Side-chain replacements in a minibinder against 3-dehydroquinate dehydratase

The target was 3-dehydroquinate dehydratase from Francisella tularensis subsp. mediasiatica.

Target sequence: MDVLVINGPNLNLLGTRQPRFYGHKTLADINNDLLKIAKENNINIDFYQSNHEGQIIDKIQQTAAKIIIINPAAFTHTSVAIRDAFLAINKPFIEIHLSNIYNREEFRTKSFLSDIAYGCIFGFGPNGYTLALIEAINYINMKGE

Starting binder: SEEARRARLREEVRVLVKRAAALLGRNGNDDHFEEIEQIMEQLLDKLPQLPEPVVVTLPSGKNVAMGFIS

Computed backbone of the complex, before any changes:
Amino acid sequence: MDVLVINGPNLNLLGTRQPRFYGHKTLADINNDLLKIAKENNINIDFYQSNHEGQIIDKIQQTAAKIIIINPAAFTHTSVAIRDAFLAINKPFIEIHLSNIYNREEFRTKSFLSDIAYGCIFGFGPNGYTLALIEAINYINMKGE
Amino acid sequence: SEEARRARLREEVRVLVKRAAALLGRNGNDDHFEEIEQIMEQLLDKLPQLPEPVVVTLPSGKNVAMGFIS
Repeated sequence: MDVLVINGPNLNLLGTRQPRFYGHKTLADINNDLLKIAKENNINIDFYQSNHEGQIIDKIQQTAAKIIIINPAAFTHTSVAIRDAFLAINKPFIEIHLSNIYNREEFRTKSFLSDIAYGCIFGFGPNGYTLALIEAINYINMKGE
Repeated sequence: SEEARRARLREEVRVLVKRAAALLGRNGNDDHFEEIEQIMEQLLDKLPQLPEPVVVTLPSGKNVAMGFIS
């Protein structure tokens, strides 16, 4: 397993509820786009979505992936536990958000993950996943040299 | 000065981010994928030299941010 994409709470509703705010792409559409890119680059990719903090922590701990792409959704601002899971496994991850969290109130501009992330990509909508996968592939290729 | 160097670097990043966003916004085929890859390689070289993510205002008025640590 090369890349694991984790999606946090409520992202299973993407594209089906409030598409005017979040766009029309579903999570399945995004995952299919990422599968095409991964296949073209000979990268094994897996996808996981959960509304449950503990399940995300368990997935982070159990994965054999070389790099993780995570959209933590609301857990961005609340989860010391997910932060600690990433610190414990010593694997790089790229943090993404569909919207730019830095445009929000000072409290909402804070991420428990950004200071320990390999990279962050905010505000690109679904294209943020594509950019994150391109960077993950670059990371894997650099390590394989 | 270091402040001047970082300001130039942020401007270079903003130009690259705007270009990548424009290429991603086009419909149809994947002709732009190689160019986006080259842009992301340049961003990987530049972004780790900055202490914080770079915020960029796109022509649409949307704000995006990008950062990479080593």

Every structure and binding effect here is a prediction model's presumably reasonable guess, and none was measured.

The first mutant combined Asn63Thr and Met66Tyr in the binder's second strand. The backbone of Asn63 had hydrogen-bonded to target Asn100, while Met66 had lain against target Ile121 and Phe124. The mutant was predicted to bind far worse than the start, which remained the incumbent. It could not be placed reliably on the target, so neither replacement could be singled out.

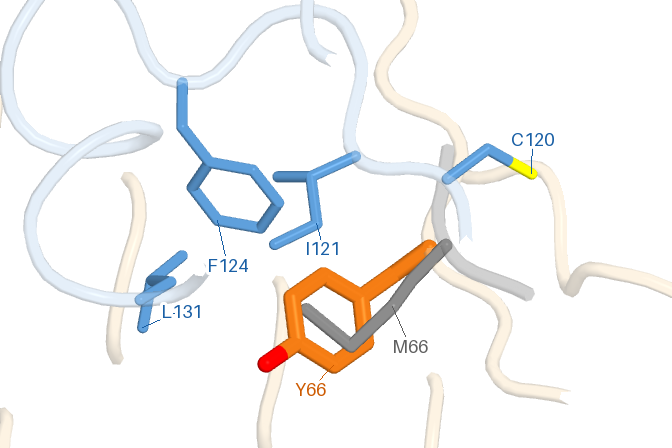
Met66Tyr, with the old side chain in gray, the new one in orange, and target Cys120, Ile121, Phe124 and Leu131 in blue. Dashes in these pictures mark polar contacts in a single prediction; the text follows the consensus of the predictions, so the two can differ.

Next came Ala21Tyr, Asn63Thr and Ala65Trp. Ala21, in the first helix, had grazed target Phe124, Asn63 had bonded to target Asn100, and Ala65 had rested on target Phe122, their backbones hydrogen-bonded. The modelled interaction became much weaker, with no dependable binding geometry. Tryptophan may have crowded the paired strands, although Asn63Thr was common to both losses.

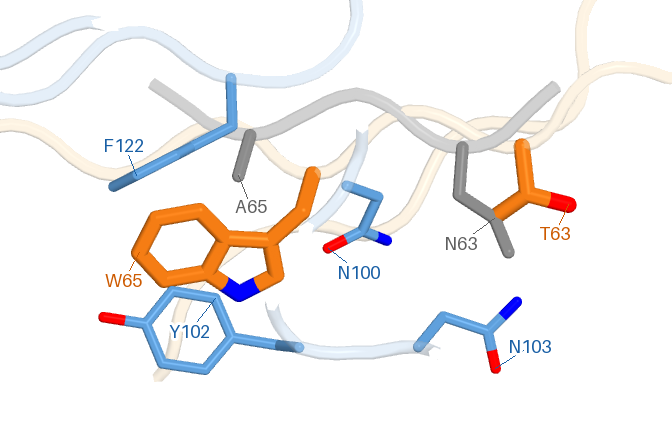
Ala65Trp and Asn63Thr, with target Asn100, Tyr102, Asn103 and Phe122.

Pro53Leu and Ala65Val altered a loop proline touching target Cys120 and the alanine on target Phe122. Predicted binding fell far below the incumbent's. The placement was again too uncertain for contacts to explain the loss.

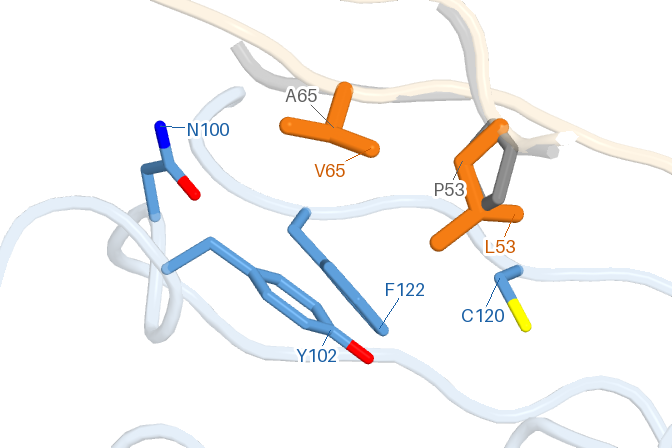
Ala65Val and Pro53Leu, with target Tyr102, Cys120 and Phe122.

Glu37Arg and Glu41Lys, in the second helix, came with Asn63Glu. Glu37 had touched target Ile134, Glu41 had skirted target Glu135 and Asn138, and Asn63 had bonded to target Asn100. This mutant was predicted to bind far better and became the incumbent. Arg37 kept the Ile134 contact and added hydrogen bonds to Asn138, Lys41 stayed peripheral, and Glu63 lay against Asn100. The new bonds and the charge reversal near acidic Glu135 plausibly helped, but no replacement was tested alone.

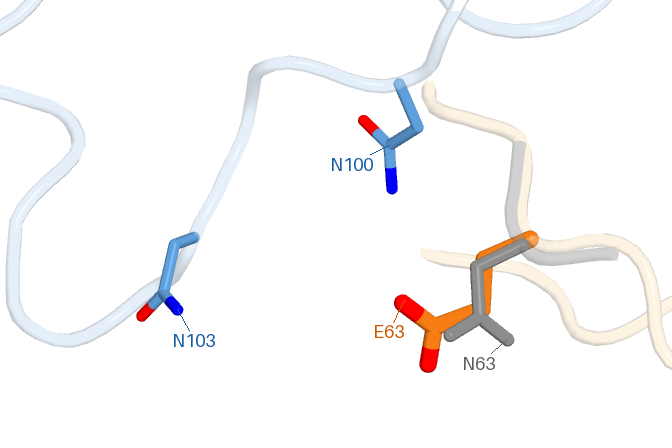
Asn63Glu beside target Asn100 and Asn103.

Lys62Gln changed a strand residue that had hydrogen-bonded to the backbone of target Gly123. The modelled interaction was about as strong as before, and the incumbent stayed. Glutamine made the same bond, suggesting that it did not require a positive charge.

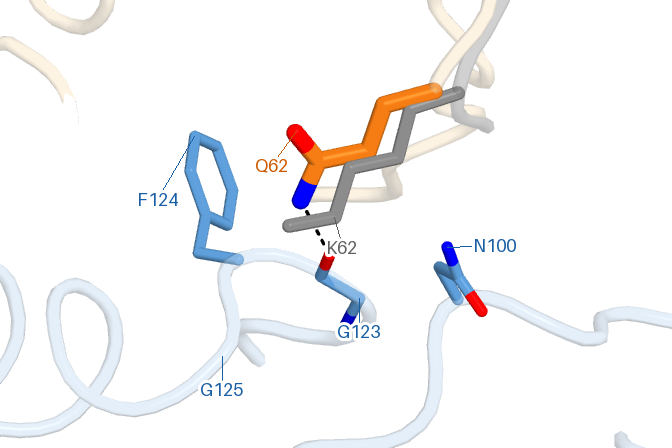
Lys62Gln near target Gly123, Phe124 and Gly125.

Arg37Tyr was paired with Ile69Trp. Arg37 had engaged target Ile134 and Asn138, while Ile69, just beyond the second strand, had touched target Ala117 and Tyr118 and paired with the latter's backbone. Predicted binding hardly moved, and neither replacement was kept. Tyr37 preserved the Ile134 contact and a bond to Asn138, also reaching target Ile137 and Asn141. Trp69 held the backbone pairing and lay against target Gly119 and Cys120. Losses elsewhere, including binder Met66 against target Ile121, may have offset these gains.

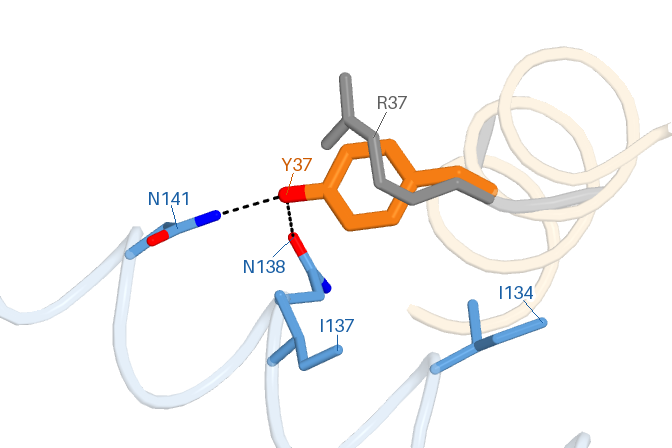
Arg37Tyr among target Ile134, Ile137, Asn138 and Asn141.

Gly25His added a side chain at a loop position that had only brushed target Asn127. The mutant was predicted to bind about as well as the incumbent and was set aside. Histidine found no lasting partner, which probably explained the indifference.

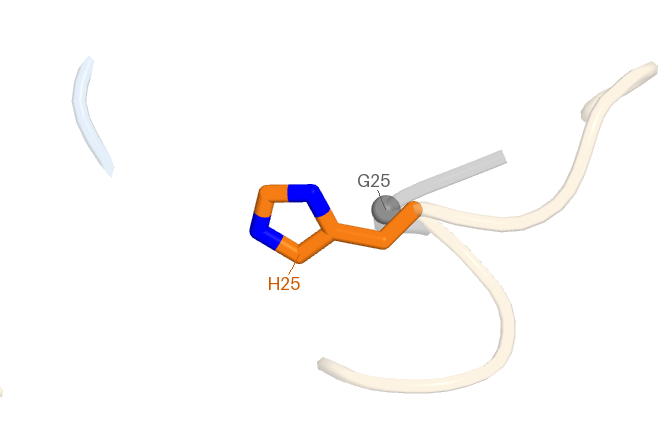
Gly25His, with no target residue close enough to be drawn.

Arg37Asn and Ala65Val shortened the residue on target Ile134 and Asn138 and enlarged the one on target Tyr102 and Phe122. The modelled interaction was essentially unchanged, so the incumbent stood. Asn37 still hydrogen-bonded to Asn138, and Val65 retained its hold on Phe122. Valine was thus tolerated here, suggesting that its earlier failure involved Pro53Leu or the different background.

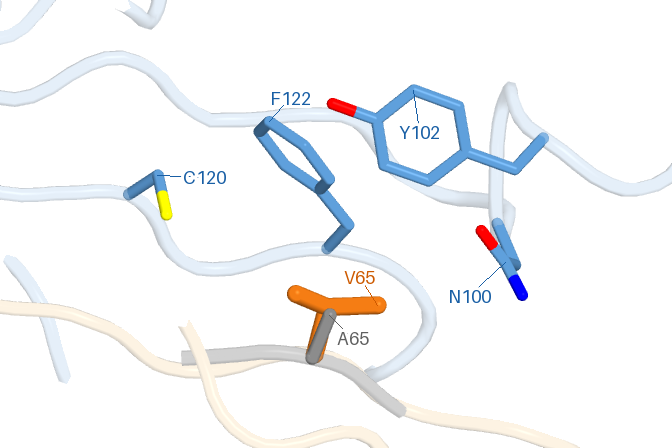
Ala65Val beside target Tyr102, Cys120 and Phe122.

Arg37Met and Ile69Leu revisited the arginine bonded to target Asn138 and the isoleucine against target Ala117 and Tyr118. The pair was predicted to bind slightly worse and was dropped. Met37 lay along target Ile134, Ile137 and Asn138 but bonded only through its backbone, while Leu69 touched target Asp115. Losing the side-chain hydrogen bond, or setting a hydrophobic group against an acid, could have accounted for the small cost.

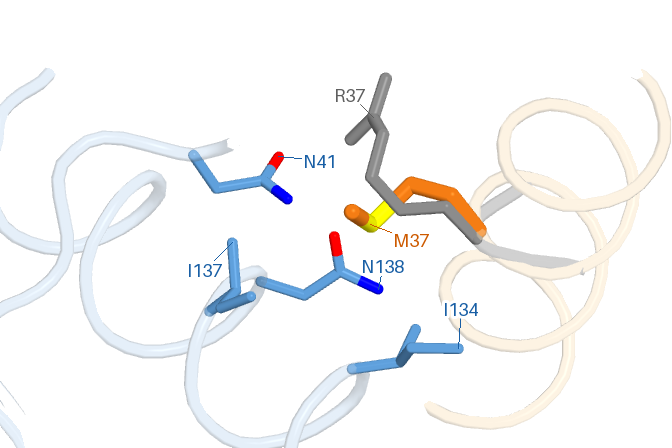
Arg37Met with target Asn41, Ile134, Ile137 and Asn138.

Val64Ile and Ala65Met enlarged neighbouring strand residues, the first on target Gly123 and Phe124, the second on target Tyr102 and Phe122. The modelled interaction weakened sharply. Both residues kept their partners, but binder Val17 lost Phe124 and binder Val55 lost Tyr102. The extra bulk may have held the surrounding binder away from these rings.

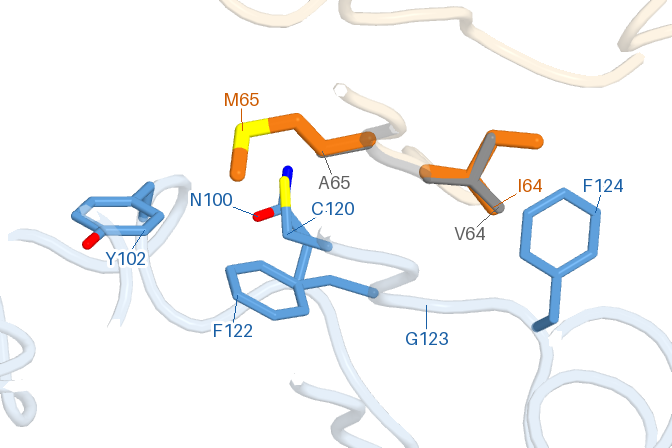
Ala65Met and Val64Ile, with target Tyr102, Phe122, Gly123 and Phe124.

In the Glu52Trp and Val55Leu mutant, the old loop glutamate had formed a salt bridge with target Arg104, and the valine, in the first strand, had touched target Tyr102. There was no appreciable change in predicted binding, and the incumbent held. Trp52 hydrogen-bonded to Tyr102 and spread over target Cys120 and Phe122, whereas Leu55 made only glancing contact. New aromatic packing apparently just balanced what was given up.

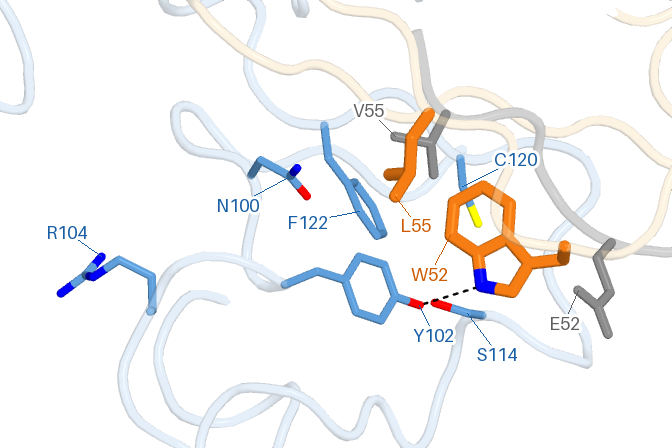
Glu52Trp and Val55Leu, with target Tyr102, Arg104, Cys120 and Phe122.

Val64Phe, on its own, put a ring where valine had met target Gly123 and Phe124. This mutant was predicted to bind far worse. Phe64 touched the same residues, but contacts shifted elsewhere, with binder Phe33 leaving target Asn41 and binder Ile36 leaving target Ile134. As with the mutant containing Ile64, the likely reading was that this site had little room beyond a valine.

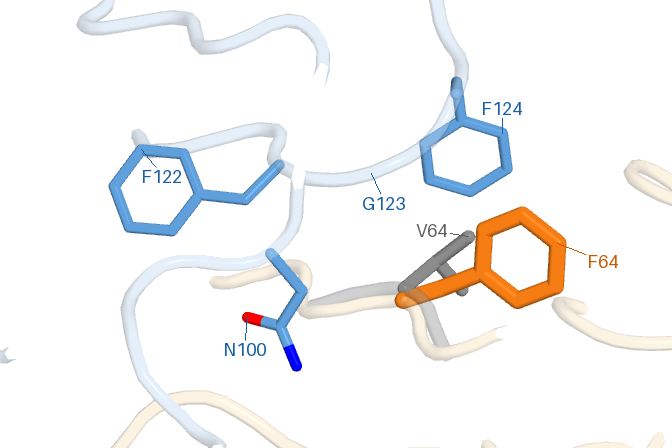
Val64Phe near target Phe122, Gly123 and Phe124.

Asn27Glu and Leu44Arg followed. Asn27, in a loop, had scarcely reached target Lys25 and Asn127, while Leu44, in the second helix, had contacted target Tyr118, Glu135 and Met142. The modelled interaction grew slightly stronger, and both replacements entered the incumbent. Glu27 had no steady partner, and Arg44 lay against Glu135. A positive charge beside that acid was a plausible, though not isolated, contribution.

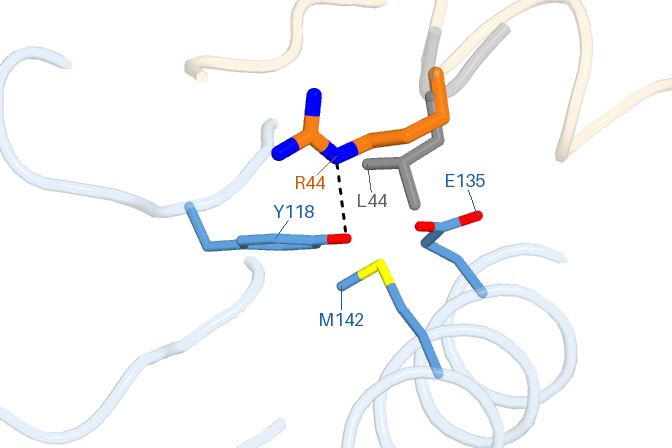
Leu44Arg with target Tyr118, Glu135 and Met142.

Lys62Gln returned alongside Ile69Asn. In this incumbent Lys62 had only skimmed target Gly123 and Phe124, and Ile69 had leaned on target Ala117 and Tyr118. The mutant was predicted to bind better and took over as incumbent. Gln62 bonded to the Gly123 backbone, while Asn69 kept the Tyr118 pairing and added hydrogen bonds to the backbone of target Ser114 and Ala117. A small amide seemed well suited to that loop. The earlier neutrality of Lys62Gln also pointed toward Asn69, although the background had changed.

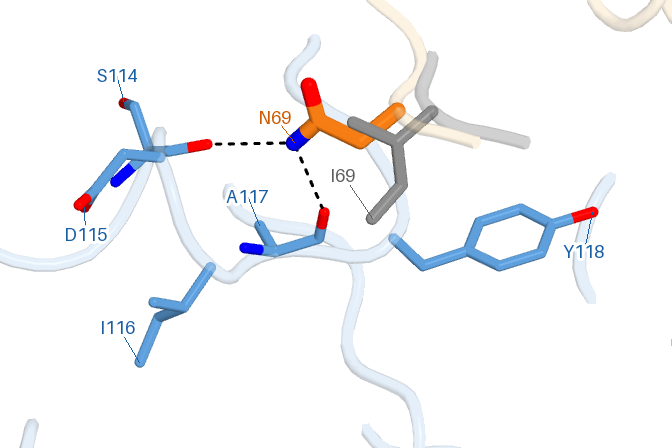
Ile69Asn along the target loop from Ser114 to Tyr118.

Leu24Tyr and Arg44Asn altered both helices. Leu24 had nestled against target Asn127, Thr130 and Leu131, and Arg44 had touched target Glu135 and, by now, hydrogen-bonded to target Tyr118. Predicted binding got worse. Both new residues largely preserved those contacts, but binder Arg37 lost part of its grip on target Asn138. Either the larger ring or the missing charge near Glu135 could have been responsible.

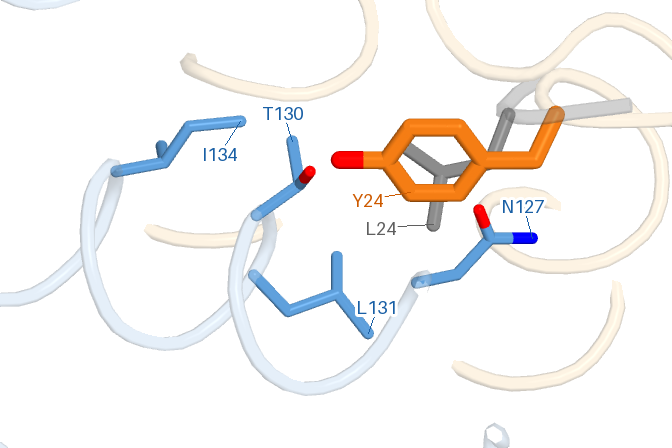
Leu24Tyr with target Asn127, Thr130, Leu131 and Ile134.

Gly67Ile and Asn69Arg replaced a strand glycine paired with the backbone of target Cys120 and the asparagine bonded to target Ser114 and Ala117. The result was a weaker modelled interaction. Backbone pairing survived, Ile67 touched target Cys120 and Phe122, and Arg69 additionally reached target Asp115. However, binder Pro53 lost Cys120 and binder Ala65 lost its packing against Phe122, so isoleucine may have displaced contacts already in place.

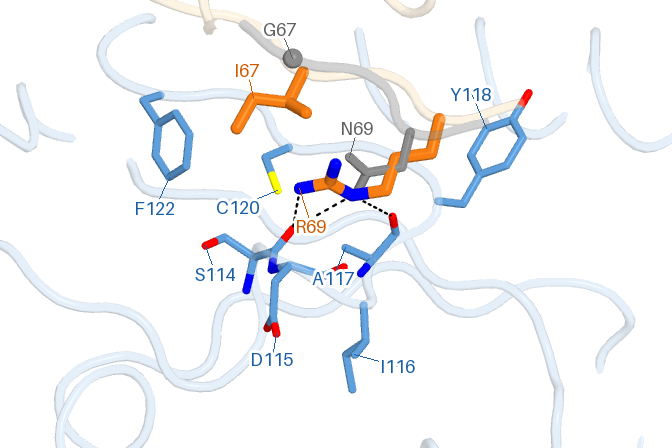
Asn69Arg and Gly67Ile, with target Ser114, Asp115, Ala117, Cys120 and Phe122.

Asp30Leu exchanged a loop aspartate that had sat near target Glu40. The mutant was predicted to bind slightly better and became the incumbent. Leu30 settled against target Ile37, probably trading a repulsion between acids for a modest hydrophobic contact.

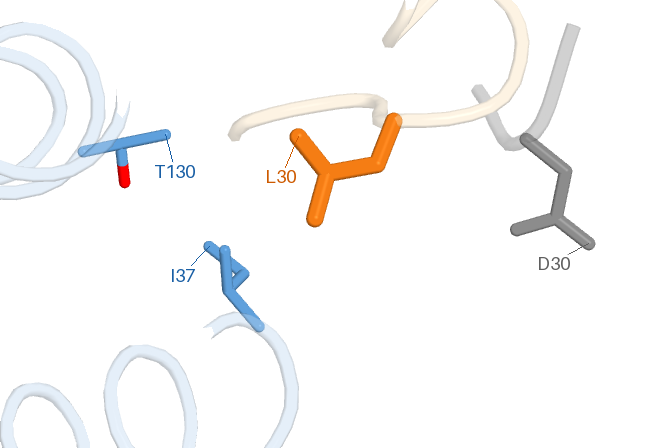
Asp30Leu, with the old binder laid onto the new pose, beside target Ile37 and Thr130.

Ala21Tyr, Pro53Ile and Gln62Glu were tried together. Ala21 had been at the edge of target Phe124, Pro53 against target Cys120, and Gln62 bonded to target Gly123. The modelled interaction stayed about level, and none was retained. Tyr21 reached Phe124 and Ile53 added target Tyr102, but Glu62 lost its bond, as did binder Asn69 with target Ser114. Added packing and lost hydrogen bonds may have cancelled.

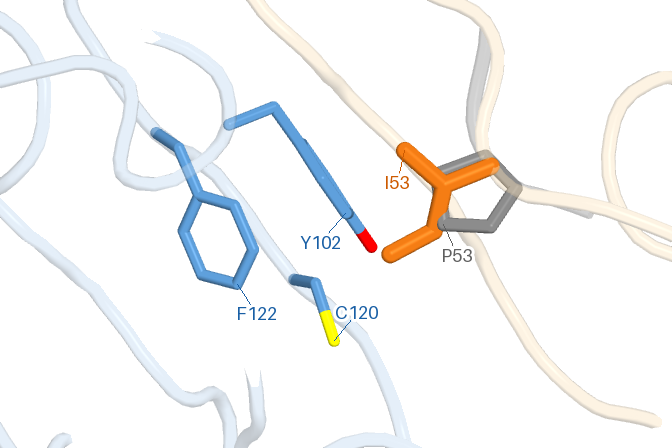
Pro53Ile with target Tyr102, Cys120 and Phe122.

The best design overall carried Asn27Glu, Asp30Leu, Glu37Arg, Glu41Lys, Leu44Arg, Lys62Gln, Asn63Glu and Ile69Asn. Its interface was confidently modelled, and it was predicted to bind far better than the start.

Final binder: SEEARRARLREEVRVLVKRAAALLGREGNLDHFEEIRQIMKQLRDKLPQLPEPVVVTLPSGQEVAMGFNS

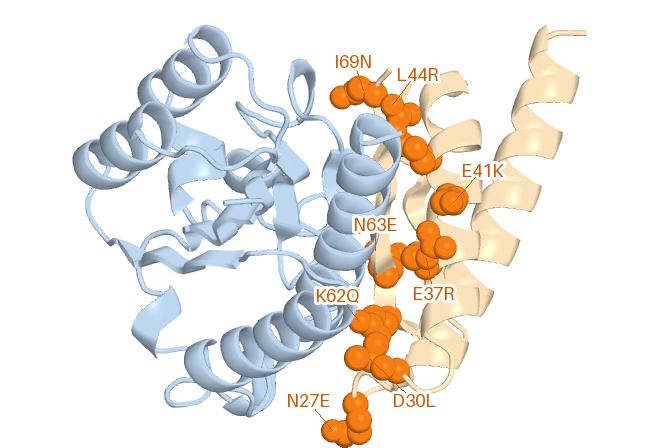
The whole final complex, with the target pale blue, the binder pale orange, and side chains that differ from the start as orange spheres.

Taken together, the predictions favored a binder that paired its backbone at positions 65, 67 and 69 with target Phe122, Cys120 and Tyr118. Along that stretch they favored keeping compact residues at binder Val64, Ala65 and Gly67, with Met66 over target Ile121 and Phe124 and Phe68 against target Tyr118. At either end, the amides of binder Gln62 and Asn69 supplied hydrogen bonds to the target backbone.

In and between the binder's helices, the favored arrangement set hydrophobic Val17, Leu24, Leu30, Phe33, Ile36 and Met40 against target Phe124, Leu131, Ile37 and Ile134. Binder position 37 appeared to want a side chain able to hydrogen-bond to target Asn138, as arginine, tyrosine and asparagine all did. Basic residues at binder positions 41 and 44, near target Glu135, accompanied predicted gains. The predictions argued against acids facing target Glu40 or Glu135 and, above all, against bulk in the middle of the paired strand, most clearly at binder position 64.